The binder covers a largely helical face of the immunity protein Imm6 from Thermoactinomyces, where aromatic and aliphatic side chains lie among charged residues and short stretches of loop. It is a minibinder of 76 residues that starts out touching this face mainly through its first two helices.

Target sequence: MGKWYQKVNMDAKAAYYLTLSEKISEPLDFGDDWDAVIRKSINLCWEWVEAKMHDSYAMYDGLTDEDEGFYVLSTLDGVFQDDLQAESAYWCLFFAVSYTLKQALIFENKEHHGPQELESVNDDSTYIQFMEEIKKTEGYQEEWSRRLKEHLLKNYPAGSDEQIKREELLALIV

Starting binder sequence: SIPKVNRFLKKFLEEVKEAAEKEGKTDFTIKIFQALLFLVRVLLKLVNDSGDDSEEMQRVREEAEQMLKEINEQLS

In silico complex, binder last:
């Protein structure tokens, strides 16, 4: 059983989830207040993936902001009650955002030391949980995952440091 | 800020615990407990890295450690 995501670089691992979750989210309405939060959070993660623009603390603090943070949506009772598609898309984003934050923490700790306390968000459980949720979304096509895997394995193999471009990946799954 | 994040995570944990108590530990609530475990571990890392030994930060550390204990009990 091949674990393809172990064969791509750190950025590609996060970019796979970000690309898919962003794509299935495009036609959905999360509510006026939360659409902006969702978009801001996706952009934040891509800014890290593409350019390491933010450190992990800045990302964490913004994502966990008690008023406008991404994770607040997890705590609001009934916010998605009538829209199971928006809910499933949010949980895909939840796993993608959390995984990206984990990668940012790992990236910074390689310069100092890697803490074991980050093991609760591991590659295998993230992949399993994400794939379970995205298959609930009506917009998801299995062909998208296949195209992304092939592209990432070819162009961003483990050990490479080529810069990933958000728009290039999104173009693969039109 | 660190104290605001601590308050948010405490509220989040209590809400998930209530959901688990009412409806049982579904796959969904287990996934949320796993995500909370990660988020609280990051909080503790930030507290420990801050070098801030004020009473407020000591209280945040103690509360975060208690949250980890409670989350691990839920996941066991």
């Amino acid at each position: 059983m091949g674990k393809w995501y172990q064969k791509v670089n750190m950025d590609a691992k996060a970019a796979y989830y970000l690309t898919l979750s962003e794509k299935i989210s495009e036609p959905l309405d999360f509510g006026d207040d939360w659409d902006a939060v969702i978009r801001k959070s996706i952009n934040l993660c891509w800014e890290w993936v593409e350019a390491k623009m933010h450190d992990s603390y800045a990302m964490y603090d913004g994502l966990t902001d008690e008023d406008e943070g991404f994770y607040v949506l997890s705590t609001l009772d009934g916010v998605f009650q009538d829209d199971l598609q928006a809910e499933s898309a949010y949980w895909c984003l939840f796993f993608a955002v959390s995984y990206t934050l984990k990668q940012a923490l790992i990236f910074e700790n390689k310069e100092h030391h890697g803490p074991q306390e980050l093991e609760s968000v591991n590659d295998d459980s993230t992949y399993i949980q994400f794939m379970e949720e995205i298959k609930k979304t009506e917009g998801y096509q299995e062909e998208w995952s296949r195209r992304l895997k092939e592209h990432l394995l070819k162009n961003y193999p483990a050990g490479s440091d080529e810069q990933i471009k958000r728009e290039e990946l999104l173009a693969l799954i039109v | 800020s660190i104290p605001k994040v601590n308050r948010f995570l405490k509220k989040f944990l209590e809400e998930v615990k209530e959901a688990a108590e009412k409806e049982g530990k579904t796959d969904f609530t287990i996934k949320i407990f796993q995500a909370l475990l990660f988020l609280v571990r990051v909080l503790l890392k930030l507290v420990n890295d801050s070098g801030d030994d004020s009473e407020e930060m000591q209280r945040v550390r103690e509360e975060a450690e208690q949250m980890l204990k409670e989350i691990n009990e839920q996941l066991s």

Every structure and binding effect described here is computed, and none is measured. Each mutant makes one swap in the running best, which at first is the starting binder.

## Mutant 1: position 32

In the binder's second helix, Ile32 rests against the target's Trp91. What follows from changing isoleucine 32 to arginine?

Prediction: A gain, and this mutant becomes the running best. Arg32 forms a hydrogen bond to the backbone of target Ser74, while binder Lys31 settles against Trp91. Arginine's reach and polar tip may help, though the benefit could also come from adjustments nearby.

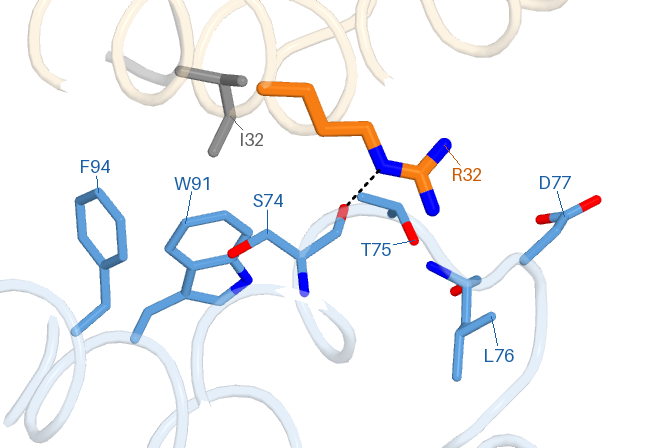
Isoleucine 32 to arginine near target Ser74, Thr75 and Trp91, with the old side chain gray, the new one orange and target residues blue. In every panel, a dashed line is a polar contact in that particular model; a bond that most other predictions lack is treated as absent in the text.

## Mutant 2: position 8

Phe8, in the binder's first helix, touches target Thr64, Glu66, Tyr71, Val72 and Thr75. How does the swap of phenylalanine 8 to glycine fare?

Prediction: The swap is very harmful in the model, so Phe8 stays. Gly8 only grazes Glu66, and binder Arg32 loses its hydrogen bond to target Ser74. Removing the ring probably leaves a broad patch uncovered, and glycine may also loosen the helix.

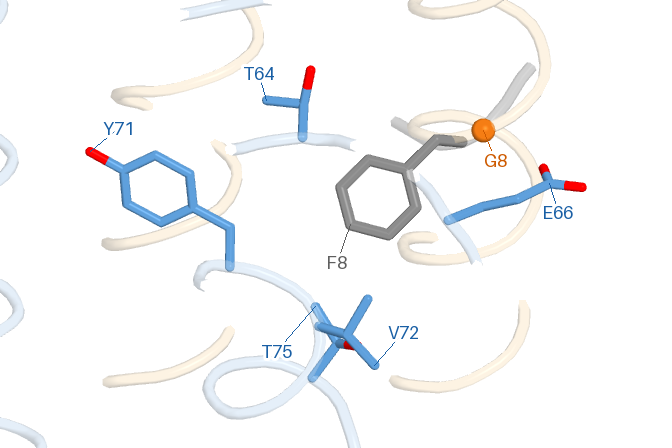
Phenylalanine 8 to glycine, beside target Thr64, Glu66, Tyr71, Val72 and Thr75.

## Mutant 3: position 31

The binder's Lys31, in the second helix, leans on target Trp91 and forms a salt bridge with Glu133, but also sits near the like charge of Lys136. What is the effect of changing lysine 31 to isoleucine?

Prediction: A large predicted loss, and Lys31 is kept. The binder adopts a different pose, with Ile31 against target Phe95, Ile128, Gln129 and Glu132. The salt bridge may have helped to set the helix's position, a job that isoleucine cannot do.

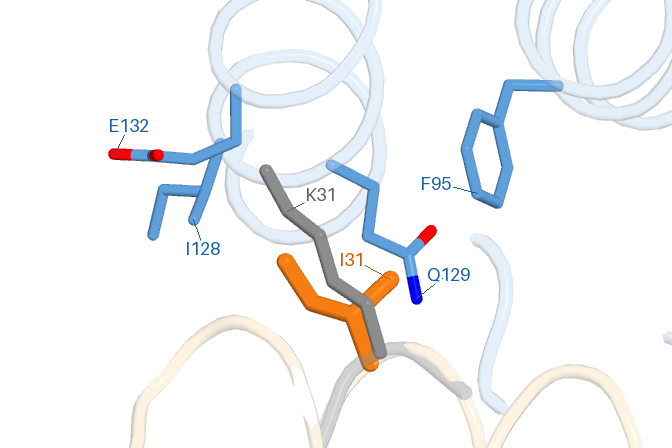
Lysine 31 to isoleucine, with the old binder laid onto the new pose near target Phe95, Ile128, Gln129 and Glu132.

## Mutant 4: position 39

Midway along the binder's second helix, Leu39 contacts target Tyr60 and Tyr71, and its backbone makes a hydrogen bond to Tyr60. What comes of changing leucine 39 to lysine?

Prediction: Modelled binding suffers a large loss, and the running best is unchanged. The binder cannot be placed reliably, so there are no new contacts to read. A plausible cause is the cost of burying a charge among aromatic rings.

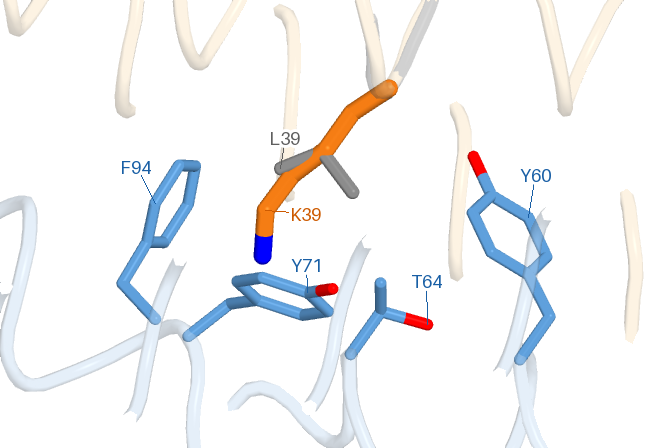
Leucine 39 to lysine, laid onto the earlier pose beside target Tyr60, Thr64, Tyr71 and Phe94.

## Mutant 5: position 5

Val5, early in the binder's first helix, lies against target Tyr60 and Thr64. How does the design respond to changing valine 5 to arginine?

Prediction: Arginine is predicted to be very harmful here, and Val5 remains. No dependable arrangement of the complex emerges. A long, charged side chain probably fits poorly where the compact valine sat.

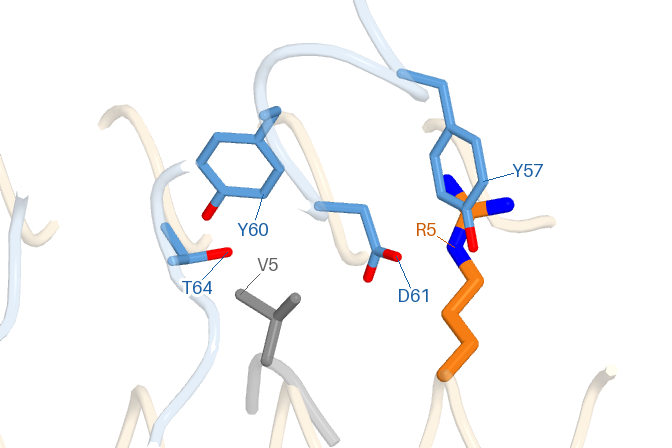
Valine 5 to arginine, laid onto the earlier pose near target Tyr57, Tyr60, Asp61 and Thr64.

## Mutant 6: position 39

Binder Leu39 still sits against target Tyr60 and Tyr71. What happens on changing leucine 39 to serine?

Prediction: This brings a large predicted loss, so leucine stays. The binder's position on the target becomes uncertain. Serine adds no charge, but it may be too small to fill the space beside the two rings.

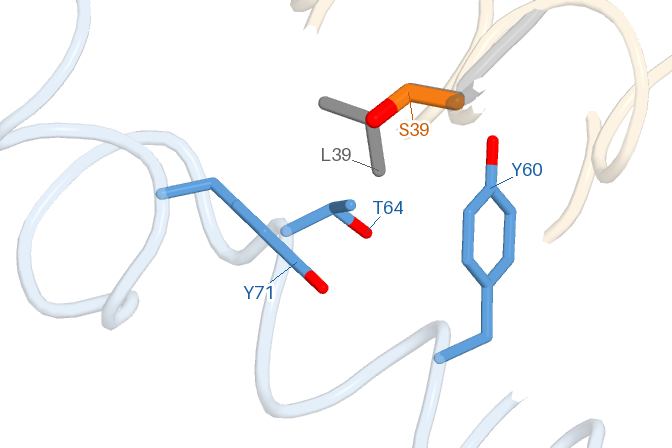
Leucine 39 to serine, laid onto the earlier pose beside target Tyr60, Thr64 and Tyr71.

## Mutant 7: position 46

Late in the binder's second helix, Leu46 touches target Tyr57 and Tyr60. What does changing leucine 46 to lysine do?

Prediction: The computed loss is large, and the swap is dropped. No trustworthy model of the complex results. The tyrosine faces likely suit a branched, nonpolar partner better than a flexible, charged one.

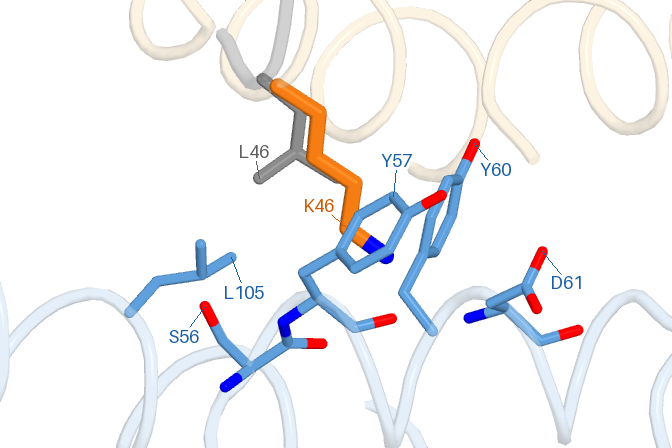
Leucine 46 to lysine, laid onto the earlier pose near target Tyr57, Tyr60 and Leu105.

## Mutant 8: position 45

One residue earlier, binder Lys45 lies along target Leu105 and forms a hydrogen bond with Asn109. What results from changing lysine 45 to valine?

Prediction: The swap is predicted to be helpful, and Val45 joins Arg32 in the running best. Valine meets target Lys110, His113 and Gly114. Binder Arg41 also gains contact with target Pro115 and Glu117, as does binder Val42 with target Leu101. An uncharged, nonpolar side chain may sit more easily beside Lys110 and let this part of the helix settle.

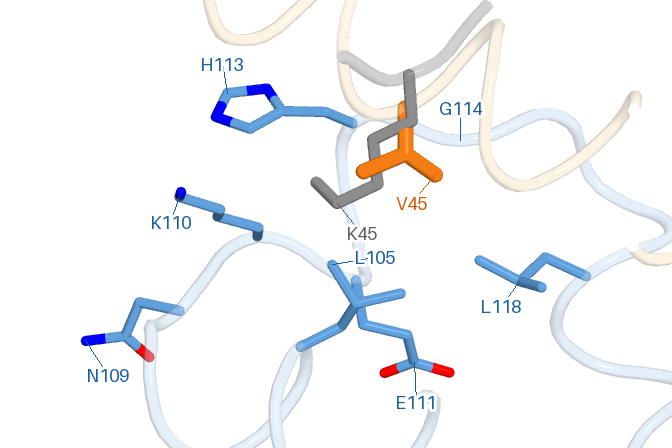
Lysine 45 to valine, among target Leu105, Asn109, Lys110, His113 and Gly114.

## Mutant 9: position 45

Binder Val45 now adjoins target Lys110, His113 and Gly114. What is the effect of changing valine 45 to isoleucine?

Prediction: Little changes, and Val45 is retained. Ile45 touches target Leu105, Lys110 and His113. Elsewhere, binder Leu68 reaches target Leu118, while binder Arg41 loses its packing against target Glu117. These small exchanges seem to balance.

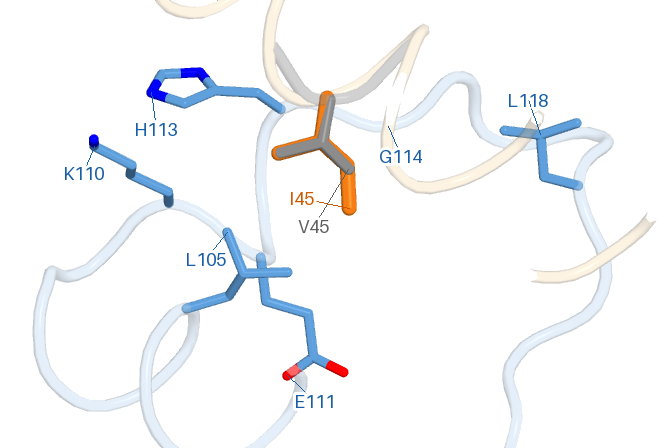
Valine 45 to isoleucine, beside target Leu105, Lys110, His113 and Gly114.

## Mutant 10: position 32

In the running best, Arg32 rests on target Ser74, Thr75 and Trp91, and its backbone makes a hydrogen bond to Tyr71. How does changing arginine 32 to valine turn out?

Prediction: Valine is predicted to be harmless but brings no gain, so Arg32 stays. Val32 keeps the backbone bond and the Trp91 contact, while the first helix trades some contacts for others. Arginine's polar tip thus seems dispensable at this stage. The contacts do not explain why valine matches arginine when isoleucine, in an earlier design, did not.

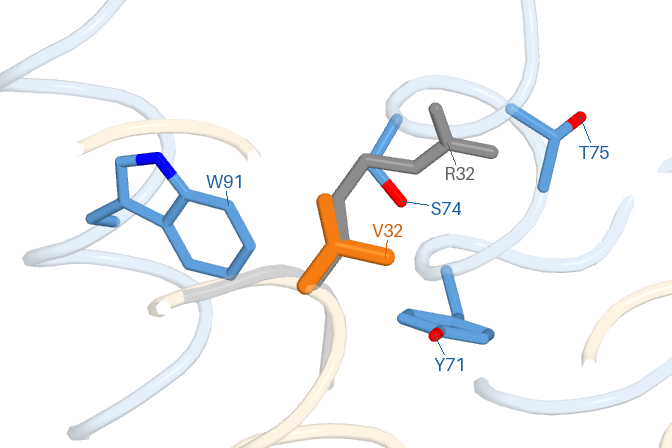
Arginine 32 to valine, near target Tyr71, Ser74, Thr75 and Trp91.

## Mutant 11: position 41

Arg41, in the binder's second helix, lies against target Pro115, Glu117 and Leu118, with a hydrogen bond to the backbone of Glu117. What follows from changing arginine 41 to serine?

Prediction: A predicted gain carries Ser41 into the running best. Serine touches the same residues and bonds to the backbone of Leu118 instead. Along the helix, binder Lys31, Leu37 and Phe38 pick up target Phe95, Glu117 and Lys102, respectively. The smaller side chain may allow a closer fit while still supplying a hydrogen bond.

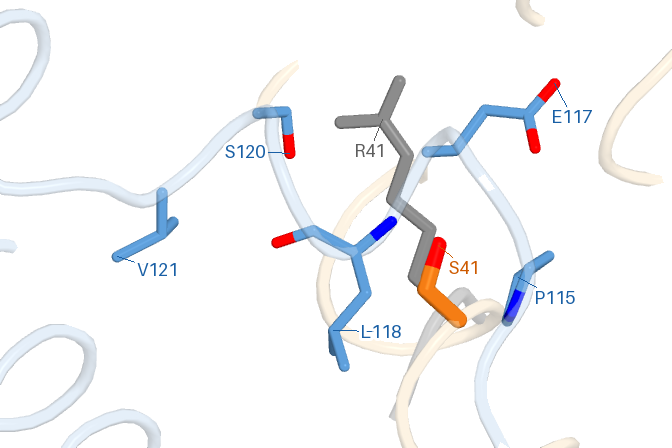
Arginine 41 to serine, beside target Pro115, Glu117 and Leu118.

## Mutant 12: position 46

Binder Leu46 remains against target Tyr57 and Tyr60. What comes of changing leucine 46 to isoleucine?

Prediction: Neither a gain nor a loss is apparent, and Leu46 is kept. Ile46 touches both tyrosines. Set beside the lysine result, this suggests that nonpolar character matters more here than where the side chain branches.

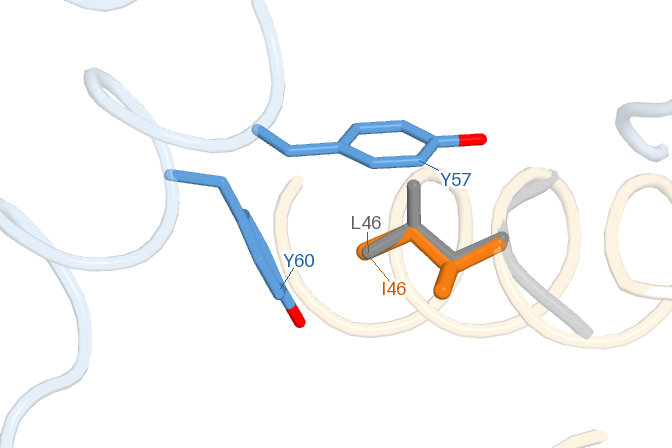
Leucine 46 to isoleucine, next to target Tyr57 and Tyr60.

## Mutant 13: position 39

Binder Leu39 now touches target Tyr60, Leu63, Thr64 and Tyr71, with its backbone still bonded to Tyr60. What does changing leucine 39 to valine do?

Prediction: The swap looks harmless in the model, and the running best stands. Val39 gives up Leu63 and Thr64 but holds both tyrosines and the backbone bond, while binder Ser1 and Ile2 gain contacts. Reaching the two rings may be enough.

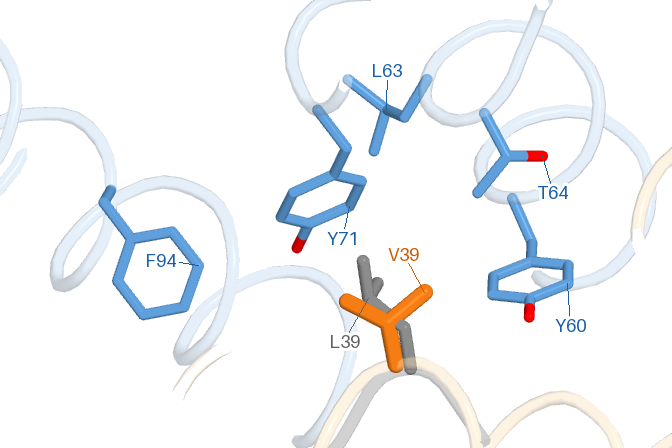
Leucine 39 to valine, among target Tyr60, Leu63, Thr64 and Tyr71.

## Mutant 14: position 39

With binder Leu39 against the same target residues, Tyr60, Leu63, Thr64 and Tyr71, how does changing leucine 39 to asparagine fare?

Prediction: Expected binding is about unchanged, and Leu39 stays. Asn39 keeps both tyrosines and the backbone bond, and adds a side-chain hydrogen bond to Tyr60. The site therefore seems to accept some polarity. A neutral side chain of medium size is what separates leucine, valine and asparagine from lysine and serine.

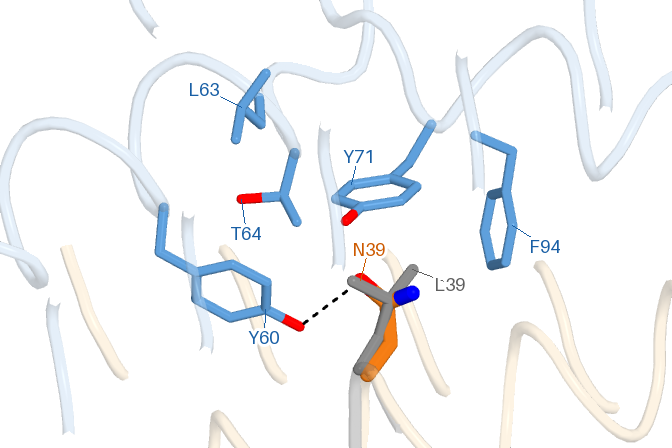
Leucine 39 to asparagine, near target Tyr60, Leu63, Thr64 and Tyr71.

## Mutant 15: position 45

Binder Val45 currently touches target Lys110, His113 and Leu118. What happens on changing valine 45 to leucine?

Prediction: The swap is predicted to be neutral, so Val45 remains. Leu45 adds target Leu105, Glu111 and Gly114, but binder Ser41 loses its hydrogen bond to Leu118, and binder Val42 parts from target Leu101. Wider contact at one position may come at its neighbors' expense.

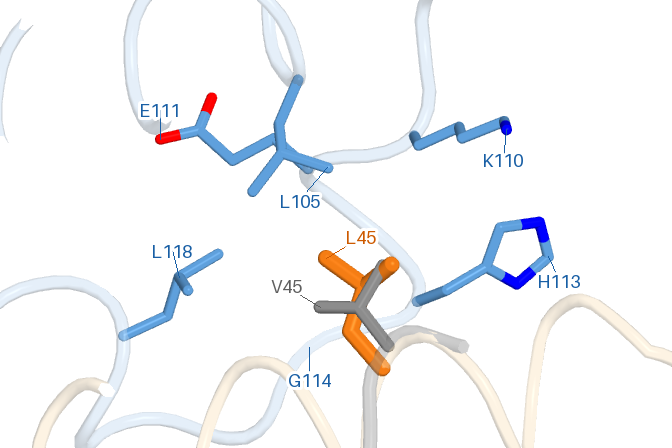
Valine 45 to leucine, among target Leu105, Lys110, His113 and Leu118.

## The overall best design

The best design combines isoleucine 32 to arginine, lysine 45 to valine and arginine 41 to serine. Together they give a large predicted gain over the starting binder, with a confidently modelled interface.

Final binder sequence: SIPKVNRFLKKFLEEVKEAAEKEGKTDFTIKRFQALLFLVSVLLVLVNDSGDDSEEMQRVREEAEQMLKEINEQLS

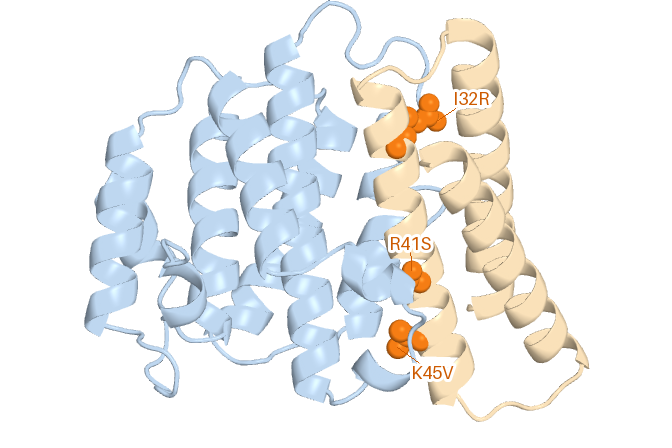
The whole final complex, with the target pale blue, the binder pale orange and the changed side chains Arg32, Ser41 and Val45 as orange spheres.

## What Imm6 wants from a binder

The predictions favor a binder whose second helix covers the target's aromatic residues, with the first helix alongside. Around target Tyr57, Tyr60 and Tyr71, they favor compact valine at binder position 5, a phenylalanine ring at 8, a medium-sized neutral residue at 39, and leucine or isoleucine at 46. Binder Phe28, Ala35, Phe38 and Val42 also line the modelled interface, though no mutant tests them.

Near target Trp91 and Glu133, lysine is preferred to isoleucine at binder position 31, while 32 takes arginine or valine about equally well. Facing the target's stretch from Lys110 to Leu118, the predictions favor small, hydrogen-bonding serine at binder position 41 and an aliphatic residue at 45, where isoleucine and leucine add nothing over valine.

The swaps to avoid, by these predictions, put a long, positively charged side chain at binder position 5, 39 or 46, shrink 8 to glycine or 39 to serine, or trade the salt-bridging Lys31 for isoleucine.